Side-chain replacements in a minibinder against an EthD family reductase

Target, an EthD family reductase from Nitriliruptoria: MQSERPPDEAAPEGDVMARFVALYPKPDDVEAFDEYYRTTHLPIAKSWPGMTAYTVTRFSATPRGTEAPYYLMAVAEWQTDEEMAAALRSDAGVASARDAKMMASQFGVTPTMMLGDVF

Starting minibinder, 64 residues: VNSFTTKKIIALEVYLIMLLDELEQTKNDPDLTPEEKEKAVEEIEEEIREVREELKRAKEEAAQ

Co-folded model of the target and the binder:
Amino acid sequence: MQSERPPDEAAPEGDVMARFVALYPKPDDVEAFDEYYRTTHLPIAKSWPGMTAYTVTRFSATPRGTEAPYYLMAVAEWQTDEEMAAALRSDAGVASARDAKMMASQFGVTPTMMLGDVF
Amino acid sequence: VNSFTTKKIIALEVYLIMLLDELEQTKNDPDLTPEEKEKAVEEIEEEIREVREELKRAKEEAAQ
């Protein structure tokens, strides 16, 4: 068992500080995109070092029942900006970015990517 | 250094890595004519110069 390092003077809640978000528009061929994402892109992204969480959400509609402006959102989380930066600069980070470019070529979708932190 | 400045520096550093990777792929792309390759390389190199200048400014801001 690896014990968690005690936080500075505090409990471990609130440890996630940094986030990377990718938002993909809807591809014309969602079945092919989903299969590629699940079998090829997702394993690469999950190899990013140091993540505390990685979550993928597919969207279908707005609360008004209209088409969602994005089809798929990926969120990766780290405890610090430094750990996020290290992951994004790593071989796994570069491989993820190359694969996103391949998906743009193959499926016609380019993700909108943003860095943020917990509010 | 505040969080927005830190995130901007991180984003620019990652973008620079991506541009350098794209530059190398473009130089080695067998499907481009020499003229297409030269134009694409010049455009990527210009973006790299702009990103490096922006990164320099962001790092200077973080040091204040």

The site comprised a helical stretch of the target, from D81 to K101, and the strand residues L115 to D117. It was acidic at one end (D81, D117), with nonpolar side chains (M84, A85, L88, L115) and basic ones (R89, R98, K101) further along. The binder laid its first helix across this surface.

All structures and outcomes described here were computed from models of the interface, and none was measured. Each round began from the best design so far, called the incumbent.

Round 1 combined K7→R and I10→K. Binder K7 had formed salt bridges with target D81 and D117 and lain against M84, L115 and G116, while I10 had touched target D81, A85 and L115. Predicted affinity decreased sharply, and the starting design remained the incumbent. The variant could not be placed reliably on the target. A charge in the largely nonpolar surroundings of position 10 may have been costly, though the bulkier arginine could also have contributed.

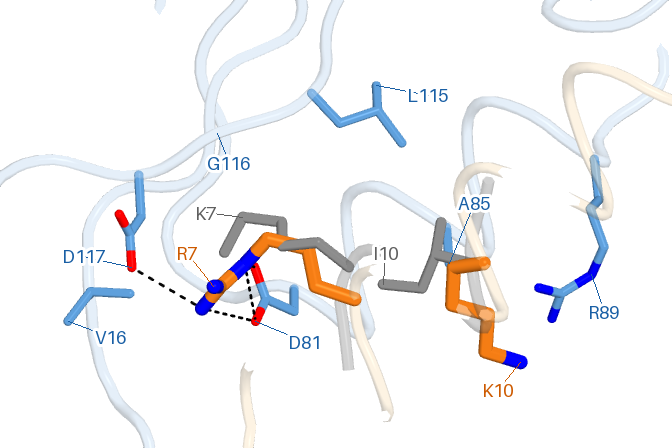
K7→R and I10→K near target D81, A85, L115 and D117, with old side chains gray, new ones orange and target residues blue. Dashes in these pictures mark polar contacts in a single prediction; the text counts only contacts that most of the models share.

Round 2 paired K7→P with E13→H. The lysine had bridged to target D81 and D117, and the glutamate to target R89. By the model, this variant was far less likely to bind, and it was dropped. No dependable binding arrangement emerged. Both replacements removed complementary charges, and proline, lacking a backbone amide hydrogen, probably also disturbed the helix.

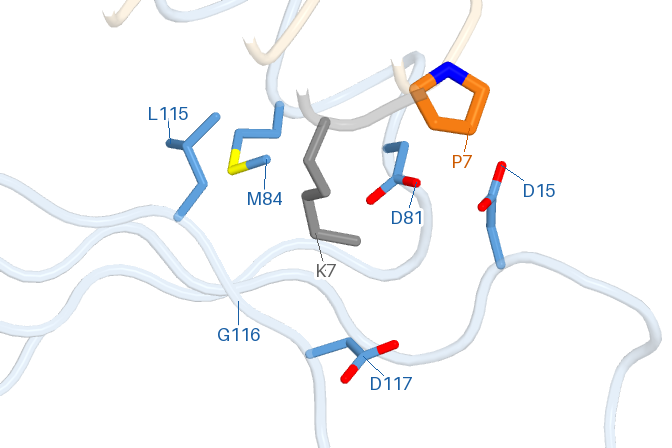
K7→P with target D81, M84, L115 and D117.

Round 3 made the replacement E22→D, shortening an acid that had paired with target K101. Predicted affinity was essentially unchanged, so the incumbent stayed. Aspartate kept the salt bridge, suggesting that the flexible lysine could reach either length of side chain.

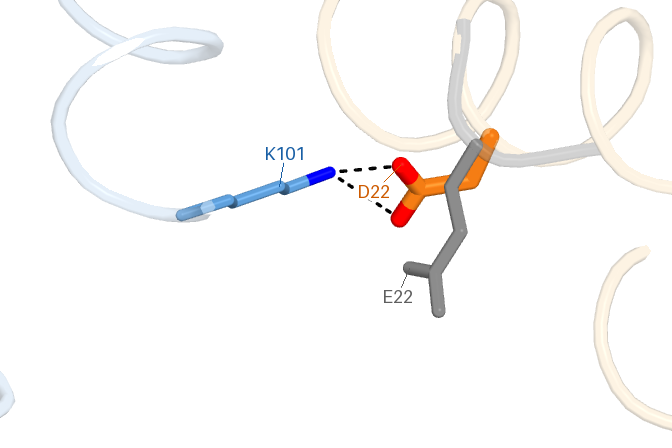
E22→D beside target K101.

Round 4 tried A11→F, where the alanine had only grazed target L115. The variant was predicted to bind worse and was set aside. Its position on the target was uncertain, so crowding by the phenyl ring was only a plausible explanation.

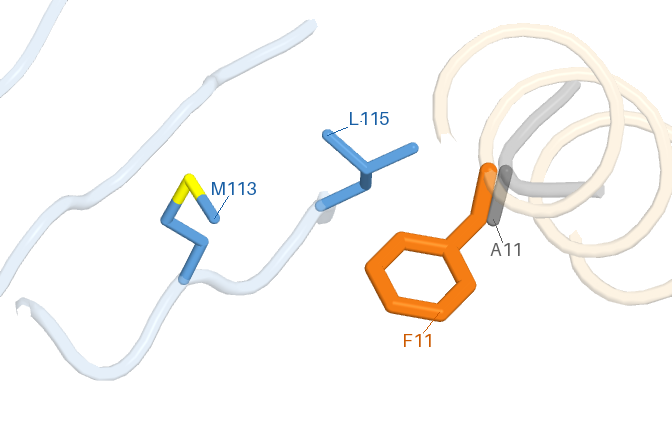
A11→F near target M113 and L115.

Round 5 introduced E13→D and V14→T. Binder E13 had paired with target R89, and V14 had rested on target L88. Together they were predicted to be harmless but offered no gain, and neither was kept. D13 scarcely reached R89, T14 still met L88, and binder K7 lost its close packing against target D117. Threonine's resemblance to valine in shape probably preserved the fit, and the R89 salt bridge appeared dispensable in this setting.

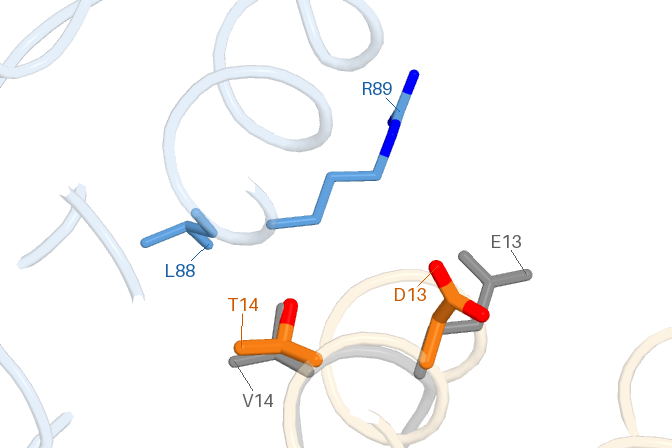
V14→T and E13→D with target L88 and R89.

Round 6 brought S3→R and M18→N. The serine had hydrogen-bonded to target D117, and the methionine had touched target A97. Predicted affinity increased greatly, and this variant became the incumbent. R3 formed a salt bridge with D117, while N18 stayed against A97. Binder Q25 gained contact with target R98, and K7 kept its bridge to D117 without the close packing. An added positive charge at the acidic end may have helped, as may a shorter, polar residue near the basic end, but the two effects could not be separated.

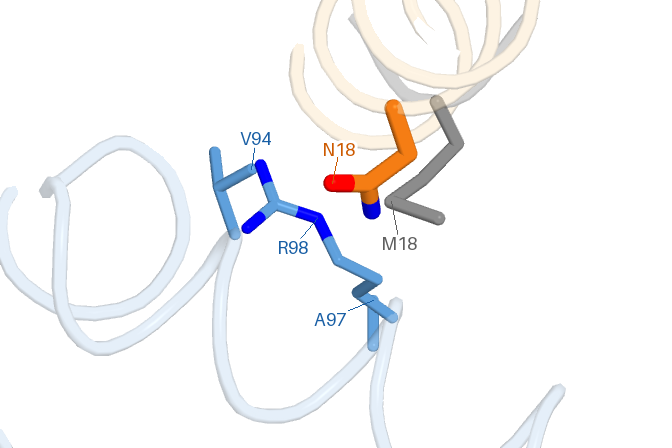
M18→N among target V94, A97 and R98.

Round 7 tested V1→M at the binder's N-terminus, which had no lasting contact with the target. The variant performed about the same in silico and was not adopted. Methionine likewise found no regular partner, which probably explained the indifference.

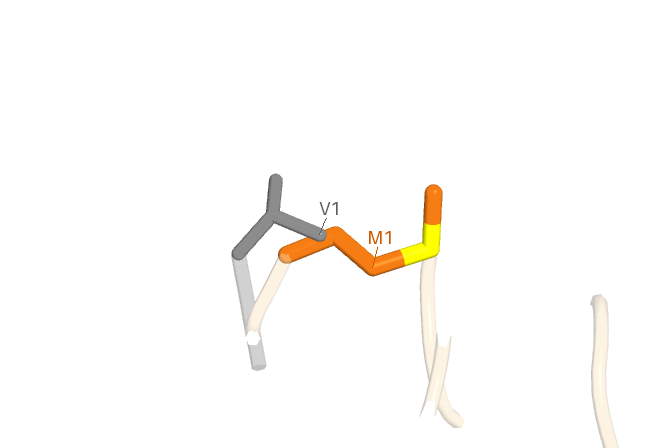
V1→M, with no target residue close enough to show.

Round 8 combined R3→S and N18→F, altering the residues that had bridged to target D117 and touched target A97. The pair was predicted to be very harmful, and the incumbent stood. S3 regained its hydrogen bond, F18 lay against A97, and binder K7 again pressed against D117. This variant differed from the start only at position 18, where the ring found no additional partner. Against the incumbent, either its bulk or the loss of arginine could have mattered.

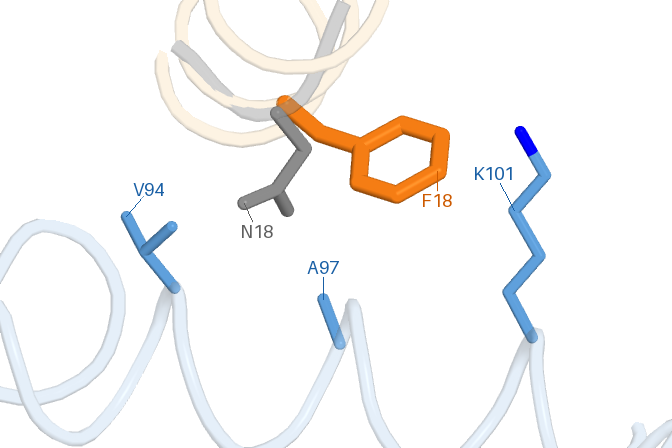
N18→F with target V94, A97 and K101.

Round 9 made the replacements E13→G and N18→M. The glutamate had paired with target R89, and the asparagine had met target A97. The variant underperformed in silico and was discarded. G13 made little contact with R89, M18 reached target V94 as well as A97, and binder R3 lost its bridge to target D117. Since E13→D had been tolerated alongside V14→T, glycine's tendency to loosen a helix or the return of methionine seemed likelier causes than the missing R89 bridge alone.

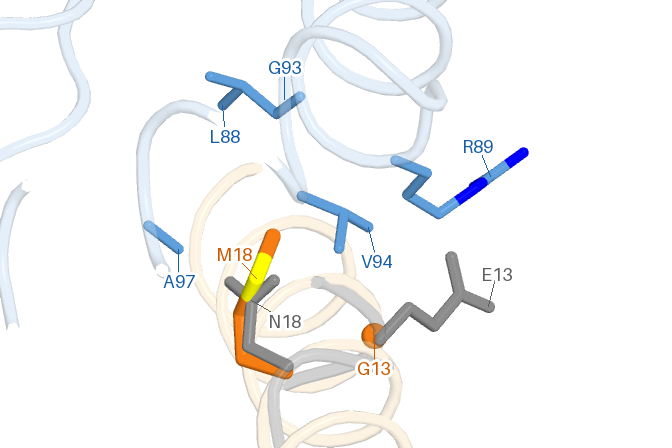
N18→M and E13→G near target R89, V94 and A97.

Round 10 tried V14→F and I17→Y, whose original side chains had rested on target L88 and R89, respectively. The design was predicted to bind much worse, and neither replacement was retained. F14 touched target F20 in addition to L88, and Y17 stayed on R89, but binder E13 lost its salt bridge to that arginine. The two rings may have crowded the middle of the interface despite the added contact.

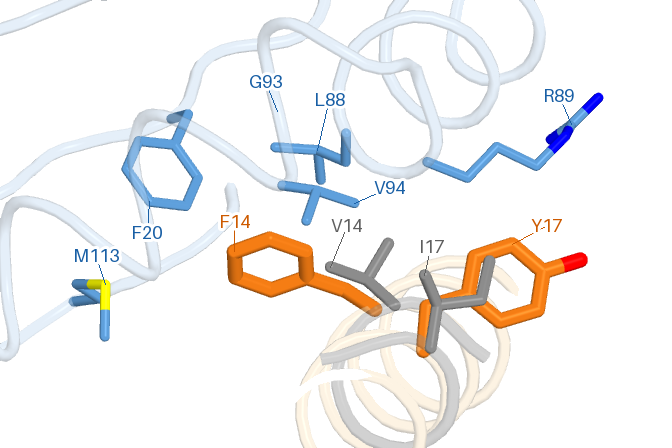
V14→F and I17→Y with target F20, L88 and R89.

Round 11 paired I10→F with Q25→Y. In the incumbent, I10 had touched target D81 and A85, and Q25 had lain along target R98. Predicted affinity decreased steeply, leaving the incumbent in place. F10 added target M84 and L115 to its contacts, and Y25 remained on R98. However, binder K7 lost both its M84 contact and its bridge to target D117. The phenyl ring may have displaced the lysine, although a cost from the tyrosine could not be excluded.

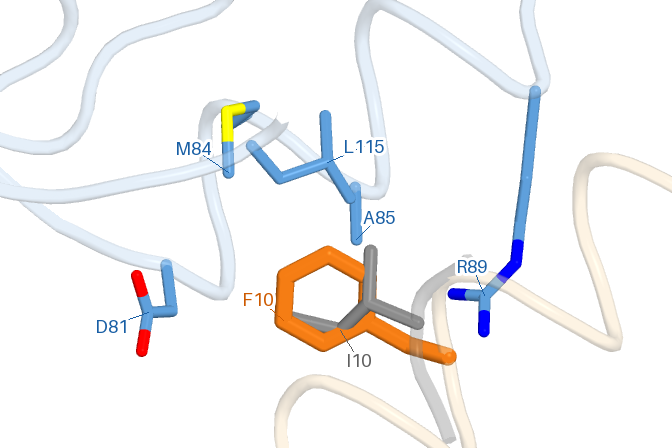
I10→F among target D81, M84, A85 and L115.

Round 12 made the replacement E42→A in the binder's second helix, at a position with no persistent target contact. It was predicted to be harmless, without benefit, and was not carried forward. Alanine made no regular contact either, consistent with a position outside the interface.

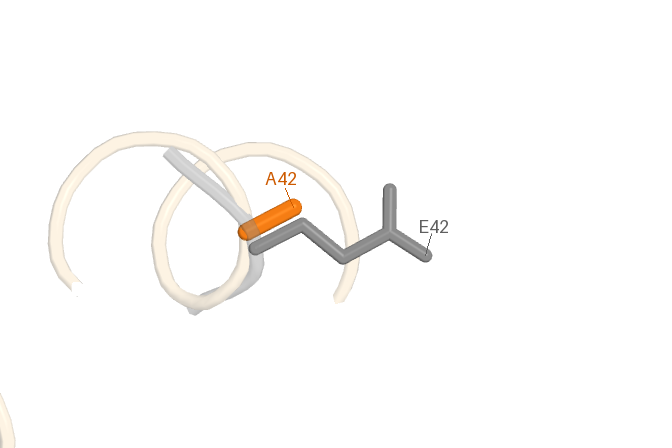
E42→A, with no target residue within drawing distance.

Round 13 introduced D21→I and E22→D. Binder D21 had touched target V94 and bridged to R98, while E22 had leaned on target K101. By the model, the variant was less likely to bind, and it was dropped. The binder shifted, placing I21 against target A97, R98 and K101. Binder D22 and N18 formed a salt bridge and a hydrogen bond, respectively, with K101, and binder E24 paired with R98 as Q25 left it. Because E22→D alone had been neutral in the starting design, losing the aspartate at position 21 was the likelier cause.

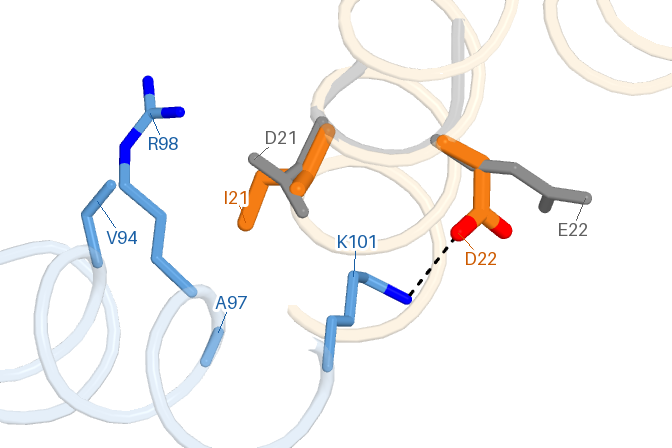
D21→I and E22→D near target V94, A97, R98 and K101, with the old binder overlaid on the new pose.

Round 14 tested A11→G, where the methyl group had lightly brushed target L115. The variant outperformed the incumbent in silico and took its place. Glycine's contact with L115 was also marginal, so the contacts did not explain the gain. Taken with the phenylalanine result, it suggested that space here was tight enough to offset glycine's usual cost in a helix.

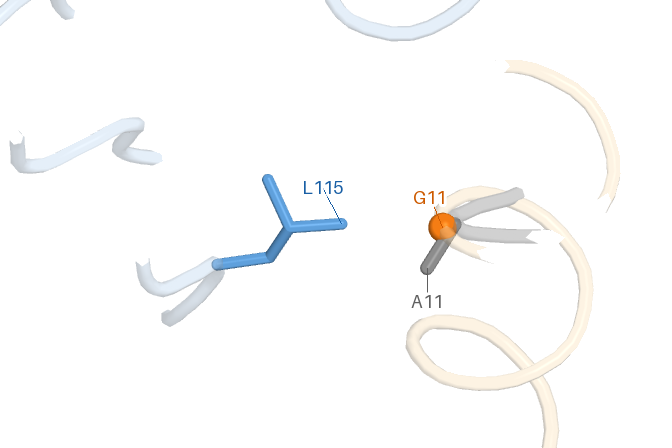
A11→G beside target L115.

Round 15 tried N2→S in the binder's N-terminal loop, where asparagine had no consistent target partner. Predicted affinity stayed about level, and N2 was retained. Serine also failed to engage the target, so this loop probably contributed little.

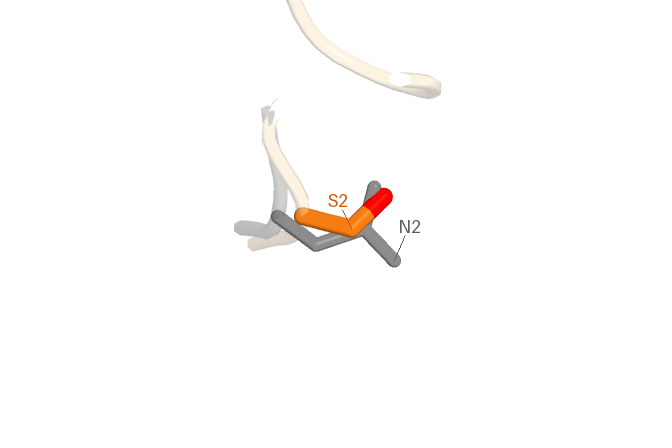
N2→S, with no target residue near enough to appear.

Round 16 made the replacement K7→I. The lysine had bridged to target D81 and D117 while lying across M84, L115 and G116. The change was predicted to be harmful and was rejected. I7 touched only D81 and L115, both salt bridges vanished, and binder I10 lost a contact it had by then with L115. Lysine apparently suited this spot by combining a long nonpolar stem with a charged tip.

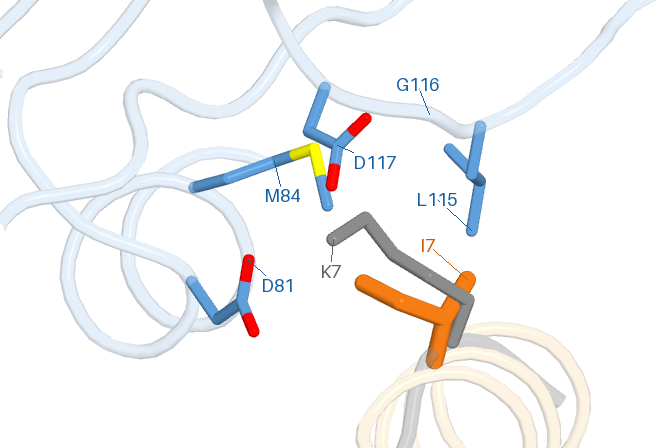
K7→I with target D81, M84, L115, G116 and D117.

Round 17 tested I17→V, removing one carbon from a side chain that had rested on target R89. The variant was predicted to bind better and became the incumbent. V17 kept that contact, and binder V14 now met R89 too. Meanwhile, binder R3 lost its bridge to target D117, and E22 its close packing with target K101. The smaller residue may have let R89 settle against both valines, in keeping with the crowding suspected in round 10.

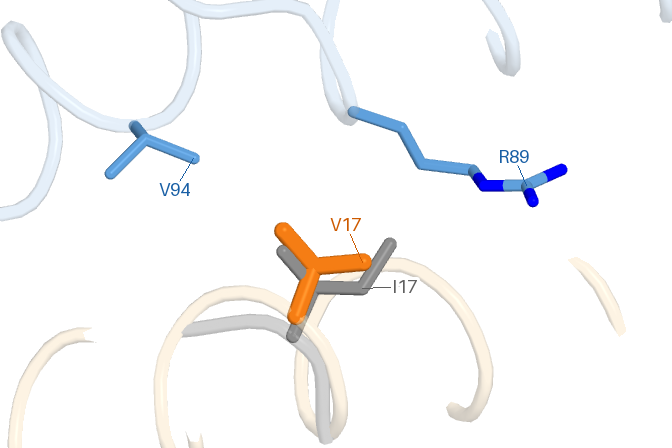
I17→V near target R89 and V94.

Round 18 tried D21→E, lengthening the acid that had touched target V94 and paired with R98. Predicted affinity decreased, and the incumbent was kept. E21 still met V94 but lost the salt bridge. Together with the isoleucine variant, this suggested that the position needed both a negative charge and aspartate's shorter reach.

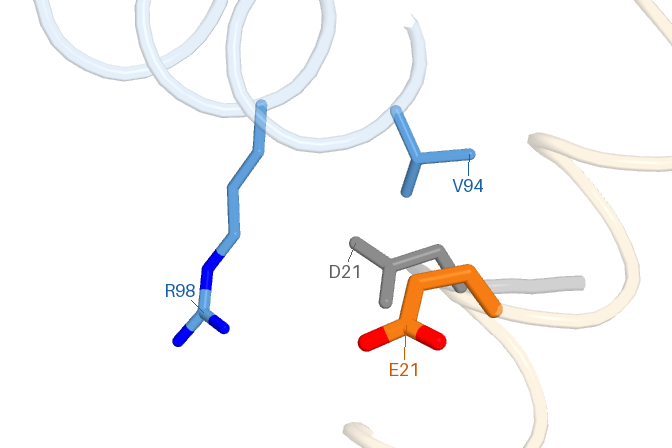
D21→E with target V94 and R98.

The best design overall came from round 17 and carried S3→R, A11→G, I17→V and M18→N. It was predicted to bind far better than the start, and its interface was modelled with confidence.

Final sequence: VNRFTTKKIIGLEVYLVNLLDELEQTKNDPDLTPEEKEKAVEEIEEEIREVREELKRAKEEAAQ

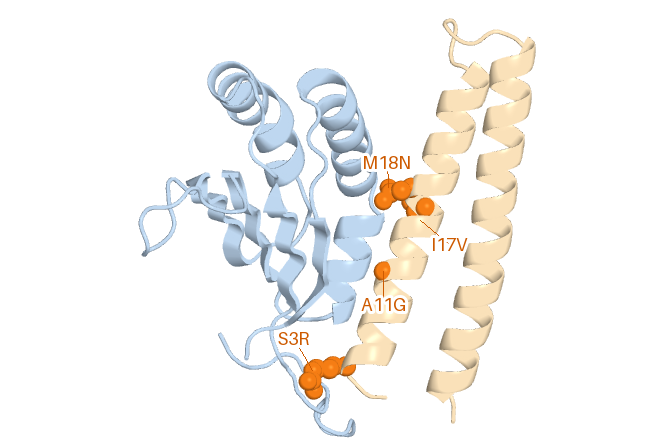
The whole final complex, with the target pale blue, the binder pale orange and side chains that differ from the start as orange spheres.

Against this target, the predictions favored a binding helix whose charges complemented the site. At the acidic end, that meant binder K7 bridging target D81 and D117, with T6 and I10 alongside. At the basic end, it meant binder D21 paired with target R98, Q25 lying against that arginine, and either acid at position 22 facing target K101. Binder E13 paired with target R89, although that bridge seemed less essential. Binder R3 and N18 were favored as a pair, but the R3 salt bridge did not persist in the final design.

In the middle, the predictions favored compact binder side chains: glycine at 11 near target L115, valine or a similar shape at 14 on L88, and valine at 17 on R89. They disfavored replacing K7 or D21, as well as every variant that put aromatic rings on the binding face, though most rings were tested alongside another change. Replacements at binder positions 1, 2 and 42 made little difference. Well-placed charges and an uncrowded fit appeared to matter more for predicted binding than additional contacts.